Scientist: The target is the N-terminal domain of a DjlA-type co-chaperone protein from Hyalangium: MTDSPGLESRFYIEVLKLLLQVITSDDQIAPEELTHFSTVARRWNVPASEADVLMERLKQGQPLPAPDMGLLRSRPQDVMEAARTLVGVDQRIDAEELNMLVQIRELLGI

The starting binder is a nanobody, numbered sequentially along its chain: QVQLVEYGGGSVQAGGYLRLSCVASGSTVSDYRVGWYRQAPGKERELVASIRKSGKLFYADSVKGRFTISRDNAKNTVYLQMNSLKPEDTAVYYCAAKEGLFSLNKYWGQGTQVTVSS

Predicted starting complex, target first:
């Protein structure tokens, strides 16, 4: 039986596209960030094939596919919760990381 | 392997200025995101300013307009110019280097004391 992403998995695929695009807009992604982001994607039940495509594009410096902003803006608080999970690598969020969360809120219109 | 050494700490009166230097060796400083952190007694270490590989800058709200971070690639050095110093700026200042915004700092300097008297 061929497995397709459920509605929740598809939402988190689009979340990953947005967050990774914002996070890497000015800098190349670090290897430990790739490992962390893959772990979080797995916890969100994003299929490994989808997550691996995104991570490989980041490793190679290639642009990510555009996120579905209509979907993301329909659930803005869930996007923000996901963003806090993705960026909380060292148990504390410093001022630069917090500024990134503000940017994401602005993109969502909230 | 990168080594970072801070210079330029000292004691000044409120309203004064200091310039800190973070001299890197063992690698090119522009290959990293470099940040200045400070830790006052009994407080957690906090980011003050950072400079990205691209040269883009970030400042914490508490120092914006007073502190300036810069990089001189020819000297492999990152600076923190601290103007209009206040007693609450008293802390040990560290430079640190990391590969990405959400990665752990890989290299830390030993720190330099800054003391601002009222």
């Amino acid at each position: 039986m061929t497995d397709s992403p459920g509605l929740e998995s598809r939402f988190y695929i689009e979340v990953l596209k947005l967050l990774l695009q914002v996070i890497t807009s000015d800098d190349q992604i670090a290897p430990e960030e790739l490992t962390h982001f893959s772990t979080v994607a797995r916890r969100w039940n994003v299929p490994a094939s989808e997550a691996d495509v995104l991570m490989e594009r980041l490793k190679q410096g290639q642009p990510l596919p555009a996120p579905d902003m209509g979907l993301l803006r329909s659930r803005p608080q869930d996007v923000m919760e996901a963003a806090r999970t993705l960026v909380g690598v060292d148990q504390r969020i410093d001022a630069e990381e917090l500024n990134m969360l503000v940017q994401i809120r602005e993109l969502l219109g909230i | 392997q990168v080594q970072l050494v801070e210079y330029g700490g000292g004691s000044v009166q409120a309203g004064g200025y200091l310039r800190l230097s973070c001299v890197a060796s063992g690698s090119t400083v522009s290959d990293y995101r470099v940040g200045w952190y400070r830790q006052a007694p009994g407080k957690e270490r906090e980011l003050v300013a950072s400079i990205r590989k691209s040269g883009k800058l970030f400042y914490a709200d508490s120092v914006k307009g007073r502190f300036t971070i810069s990089r001189d690639n020819a000297k492999n050095t990152v600076y923190l110019q601290m103007n209009s110093l206040k007693p609450e700026d008293t802390a040990v200042y560290y430079c640190a280097a990391k590969e990405g915004l959400f990665s752990l700092n890989k290299y830390w300097g030993q720190g330099t004391q800054v003391t601002v008297s009222s």

What is the site like?

Colleague: It is acidic, with target Asp26, Asp27, Asp90 and Asp94 in loops and Glu32, Glu33, Glu96 and Glu97 in helices. Ile23, Phe37, Leu86, Val87 and Met100 add a hydrophobic patch. All structures and binding effects here are computed, not measured.

Scientist: Each trial alters the parent, the best binder so far. Does Phe102→Asn leave binding unchanged?

Colleague: No, predicted binding goes down. In CDR3, Phe102 rests against target Ile23, Val87, Glu97 and Met100, and its backbone hydrogen-bonds to target Glu33. The variant has no reliable pose, perhaps because a small polar amide suits that greasy patch poorly.

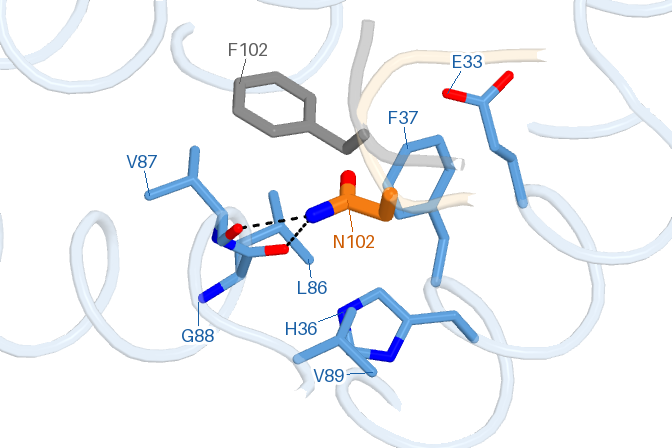
Phe102→Asn near target Glu33, Phe37 and Val87, with the old side chain gray, the new orange and target residues blue. Throughout, dashed lines are the polar contacts of just the one model drawn; a bond that most other predictions lack is treated as absent in the text.

Scientist: How would Arg33→Lys change engagement?

Colleague: Modelled engagement stays about level, so the parent stands. This CDR1 arginine forms salt bridges with target Asp27 and Glu96. Lysine keeps only the second, suggesting that the first is dispensable.

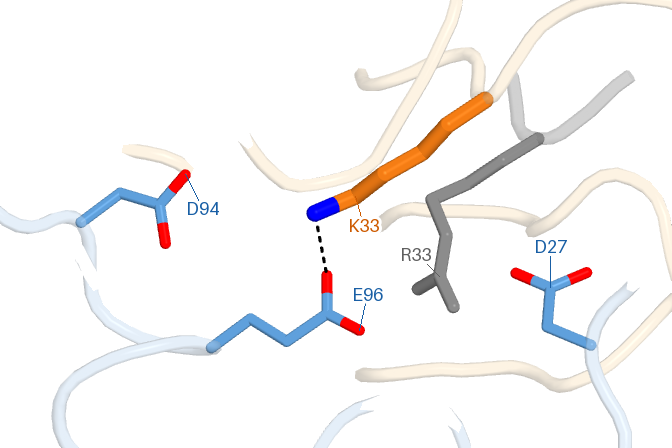
Arg33→Lys beside target Asp27 and Glu96.

Scientist: Assume Arg33→Trp + Ser50→Phe. Does binding drop?

Colleague: Yes, it is predicted to drop sharply. Arg33 and CDR2's Ser50 both make polar contacts with target Glu96. Two bulky rings may crowd that carboxylate, but no dependable pose emerges, and neither swap can be blamed alone.

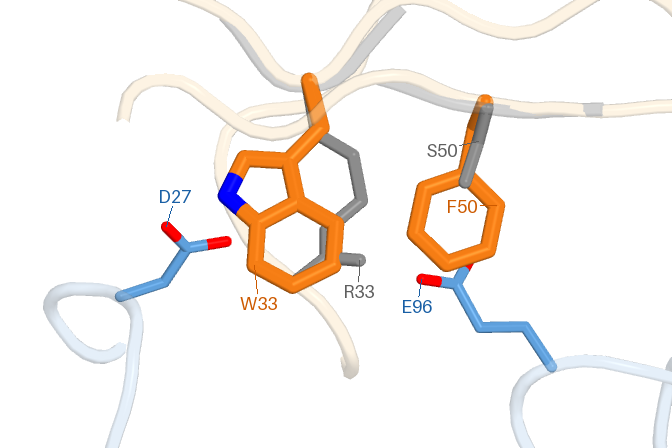
Arg33→Trp + Ser50→Phe laid onto the parent's pose, near target Asp27 and Glu96.

Scientist: Frankly, is Phe102→Leu bad news?

Colleague: No, predicted binding rises, and this becomes the parent. Leucine keeps the backbone hydrogen bond and the contacts with target Ile23 and Val87, while trading Glu97 and Met100 for packing against Glu33, Phe37 and Leu86. Its branched shape may fit the patch better than a flat ring.

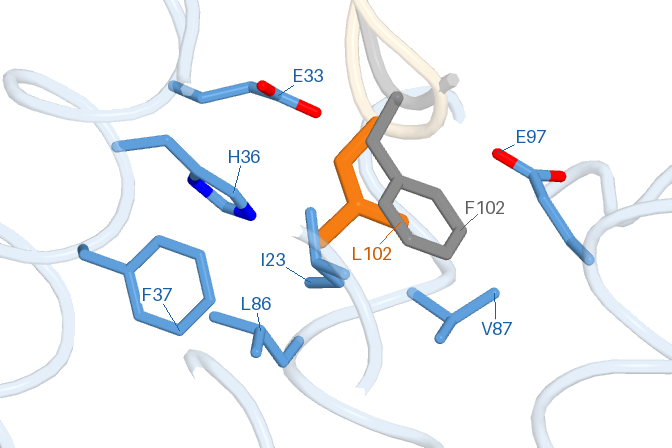
Phe102→Leu among target Ile23, Phe37, Leu86 and Val87.

Scientist: What happens with Lys53→Arg?

Colleague: Binding is expected to stay level. This CDR2 lysine only grazes the target, whereas arginine forms a salt bridge with target Asp27 and a hydrogen bond to the Gln28 backbone. These bring no clear benefit, and the swap is not kept.

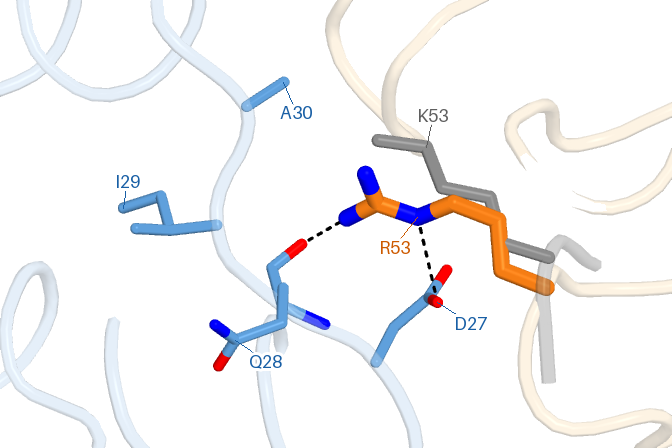
Lys53→Arg beside target Asp27 and Gln28.

Scientist: Does Arg52→Lys + Leu102→Tyr disrupt association?

Colleague: Yes, severely in the prediction. Arg52 in CDR2 bridges target Asp26 and Glu96, but lysine holds only Asp26. Binder Ser54 and Lys56 lose their contacts with Asp26, although Arg33 gains one. Tyrosine packs much like the original phenylalanine while bringing a hydroxyl to the hydrophobic patch. Either swap could be responsible.

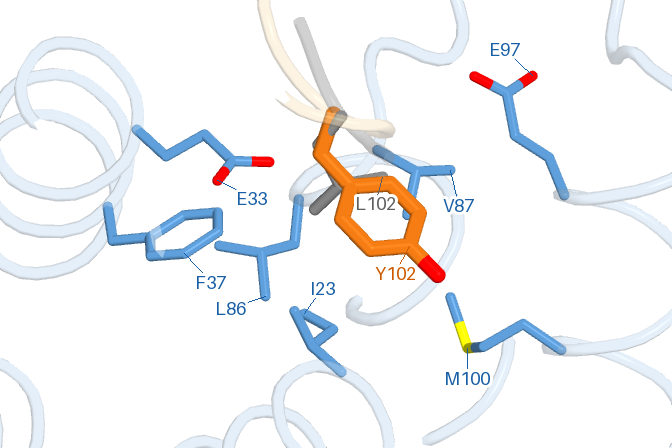
Leu102→Tyr among target Ile23, Phe37, Val87 and Met100.

Scientist: Does Glu99→Met + Leu102→Ser leave binding unchanged?

Colleague: No, computed binding falls steeply, with no trustworthy pose. Methionine removes a CDR3 negative charge near target Glu32, which sounds helpful, but serine gives up leucine's hydrophobic bulk. The earlier asparagine result makes serine the likelier culprit, without proving it.

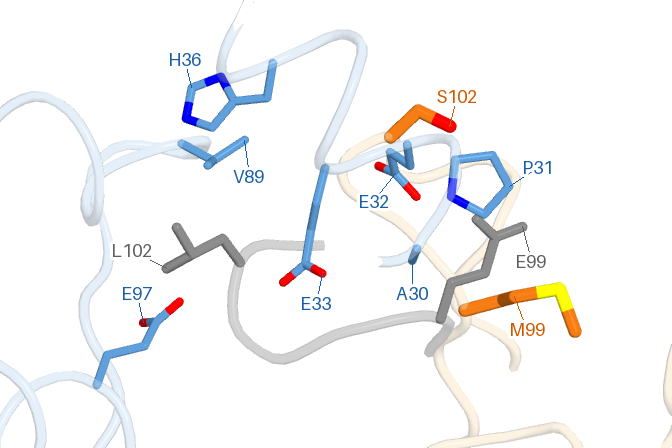
Glu99→Met + Leu102→Ser laid onto the parent's pose, near target Glu32, Glu33 and Val89.

Scientist: How would Phe58→Tyr + Leu101→Met change engagement?

Colleague: Predicted engagement weakens greatly. Phe58 in CDR2 lies against target Ala95, Glu96 and Asn99, and Leu101 in CDR3 against target Glu96, Glu97 and Met100. Both swaps look mild, yet the pose becomes uncertain. At least one position may need a close fit.

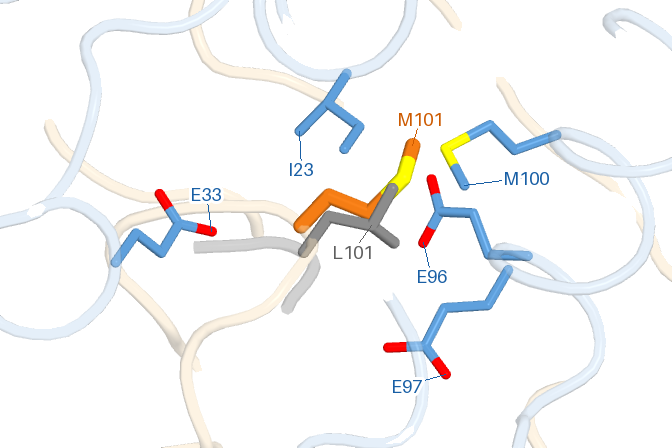
Leu101→Met near target Glu96, Glu97 and Met100.

Scientist: Assume Arg52→Ile + Ser103→Arg. Does binding drop?

Colleague: Yes, it is predicted to drop. Isoleucine forfeits both of Arg52's salt bridges. In CDR3, Arg103 exchanges serine's hydrogen bond to target Glu32 for a salt bridge with Asp90, but sits near the target's positive Arg92. Binder Lys98 gains a bridge to target Glu96, while Leu101 and Leu102 each lose some hydrophobic packing. The losses apparently outweigh the gains.

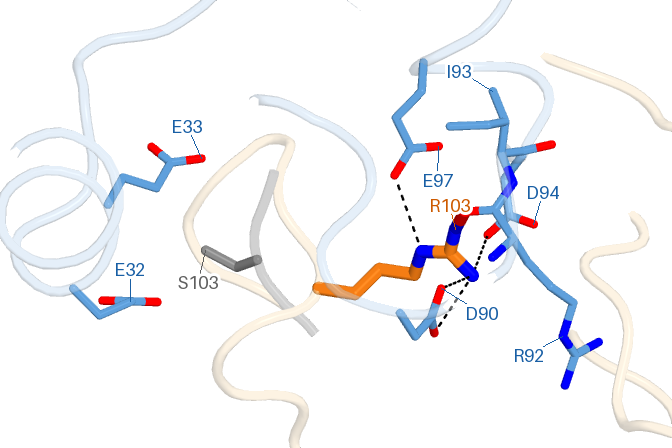
Ser103→Arg near target Glu32, Asp90 and Arg92.

Scientist: Is Leu102→Val + Ser103→Arg bad news?

Colleague: Yes, modelled binding suffers badly, and no pose is convincing. Valine may be too short to reach target Ile23 and Phe37 as leucine does, and arginine again displaces serine's hydrogen bond. Their shares cannot be separated.

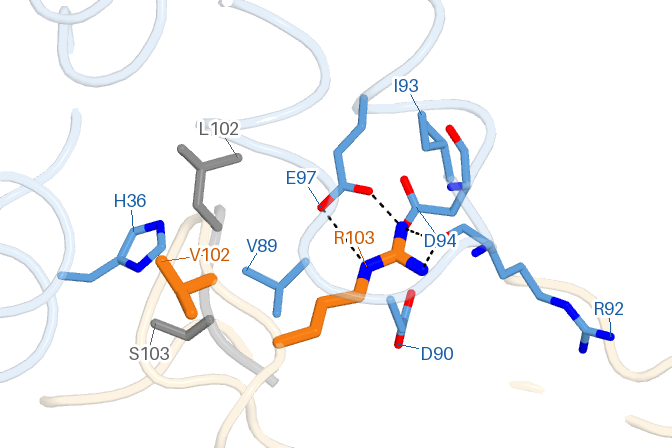
Leu102→Val + Ser103→Arg near target Val89, Asp90 and Arg92.

Scientist: What happens with Arg33→Glu?

Colleague: Binding is expected to deteriorate. The salt bridges to target Asp27 and Glu96 give way to a negative charge beside Glu96, and binder Leu101 loses some packing. Repulsion is the likely cause.

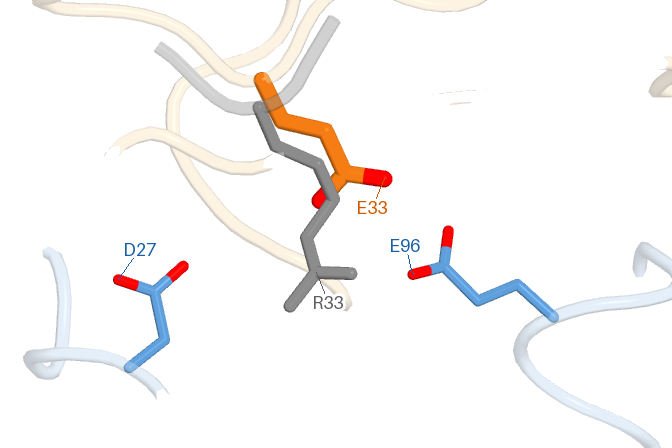
Arg33→Glu beside target Asp27 and Glu96.

Scientist: Does Arg33→Tyr + Leu104→Pro disrupt association?

Colleague: No, predicted association improves, and both swaps enter the parent. Tyrosine replaces the salt bridges with packing and a hydrogen bond to target Asp27, so position 33 need not be positive. Proline gives up leucine's contact with target Asp90 and only brushes Glu32. It might stiffen CDR3, but neither swap is tested alone.

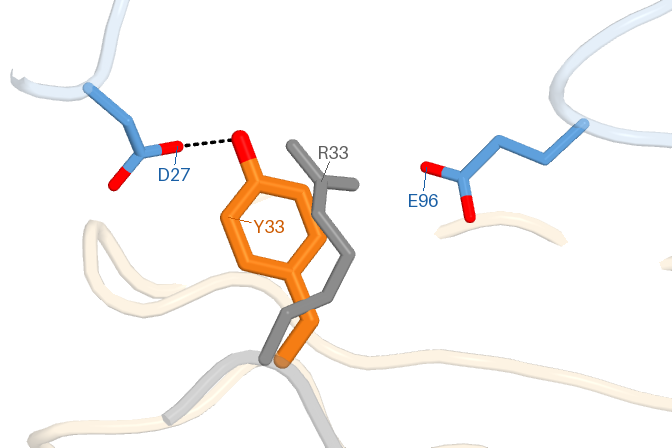
Arg33→Tyr beside target Asp27 and Glu96.

Scientist: Does Lys53→Arg + Lys106→Ala leave binding unchanged?

Colleague: No, computed binding goes up, and both are carried forward. Arg53 hydrogen-bonds to the backbone of target Gln28, which lysine does not, and binder Tyr33 shifts from target Asp27 to Glu96. Position 106, in CDR3, has no stable target contact either way. Lys53→Arg alone is neutral on an earlier parent, so the gain could reflect alanine, the pairing or the changed background.

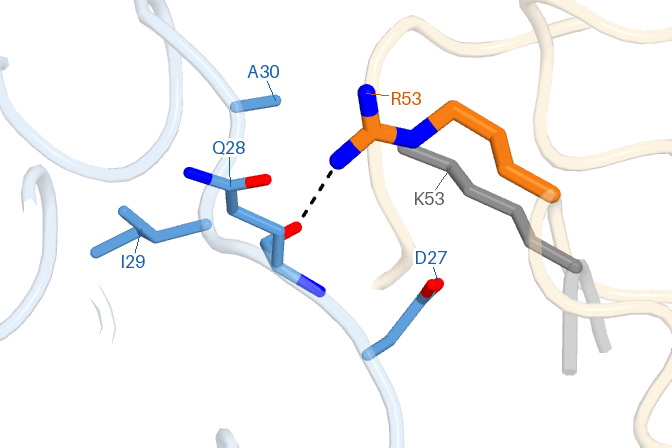
Lys53→Arg beside target Asp27 and Gln28.

Scientist: How would Gly100→Pro change engagement?

Colleague: Modelled engagement weakens drastically, leaving no credible pose. This CDR3 glycine hardly contacts target Ala30 and Glu33, but it directly precedes binder Leu101 and Leu102. Proline may forbid the backbone shape that positions them.

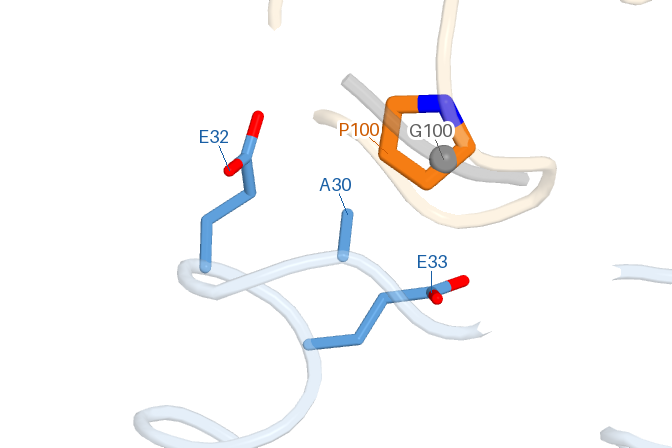
Gly100→Pro near target Ala30, Glu32 and Glu33.

Scientist: Assume Glu99→Val + Asn105→Lys. Does binding drop?

Colleague: Yes, it is predicted to drop. Despite their shared charge, binder Glu99 packs against target Glu32 and hydrogen-bonds to its backbone. CDR3's Asn105 also hydrogen-bonds to Glu32. Valine touches only target Ala30, and lysine finds no lasting partner. Seemingly, a more complementary charge cannot replace those specific contacts.

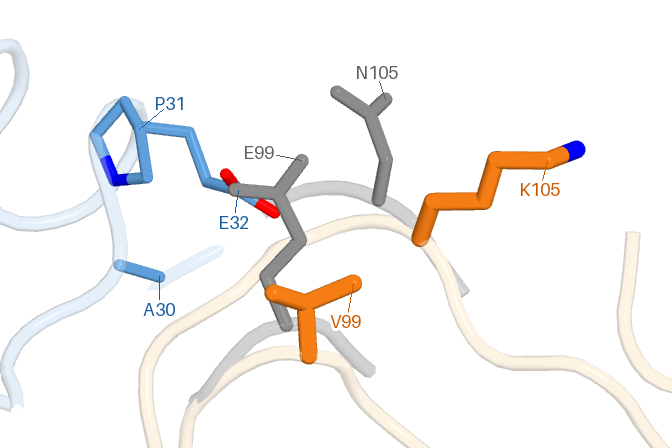
Glu99→Val + Asn105→Lys near target Ala30, Pro31 and Glu32.

Scientist: Is Tyr33→Asn bad news?

Colleague: Yes, predicted binding suffers heavily. Tyrosine packs against and hydrogen-bonds to target Glu96, whereas asparagine bonds to Asp27 instead. Binder Arg52, Ser54 and Glu99 each lose a contact too. The shorter side chain probably lacks the reach and bulk to support this region.

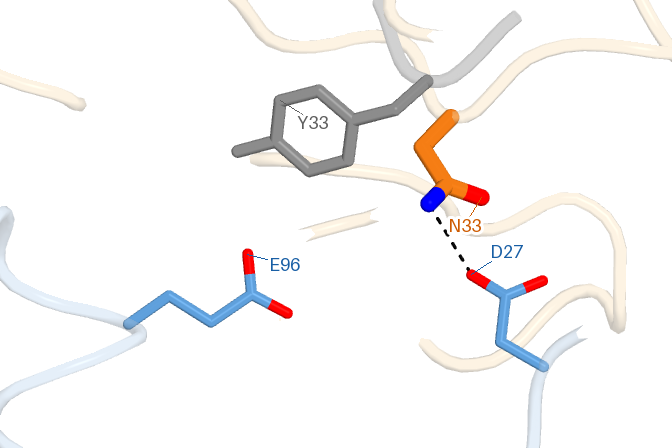
Tyr33→Asn beside target Asp27 and Glu96.

Scientist: Which design is best overall?

Colleague: The one carrying Arg33→Tyr + Lys53→Arg + Phe102→Leu + Leu104→Pro + Lys106→Ala. It is predicted to bind far better than the start, with moderate confidence in its interface: QVQLVEYGGGSVQAGGYLRLSCVASGSTVSDYYVGWYRQAPGKERELVASIRRSGKLFYADSVKGRFTISRDNAKNTVYLQMNSLKPEDTAVYYCAAKEGLLSPNAYWGQGTQVTVSS

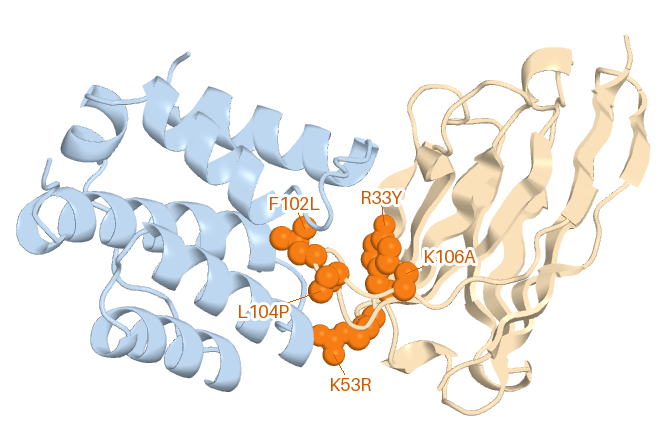
The final complex, with the target pale blue, the binder pale orange and changed side chains as orange spheres.

Scientist: What does this target want from a binder?

Colleague: The predictions favor leucine at binder position 102, against target Ile23, Phe37 and Val87, preceded by flexible Gly100 and hydrophobic Leu101. Target Glu96 is surrounded by binder Tyr33, Ser50, Arg52 and Phe58. Position 33 suits a long, hydrogen-bonding side chain, with tyrosine appearing in the best design. Binder Arg52 and Lys56 supply salt bridges to target Glu96 and Asp26, while binder Glu99, Ser103 and Asn105 hydrogen-bond to target Glu32, though those five are not tested individually.

The predictions argue against small polar residues at 102, proline at 100, glutamate or asparagine at 33, and large rings at both 33 and 50. Acidic as the site is, they give no support to simply adding positive charge.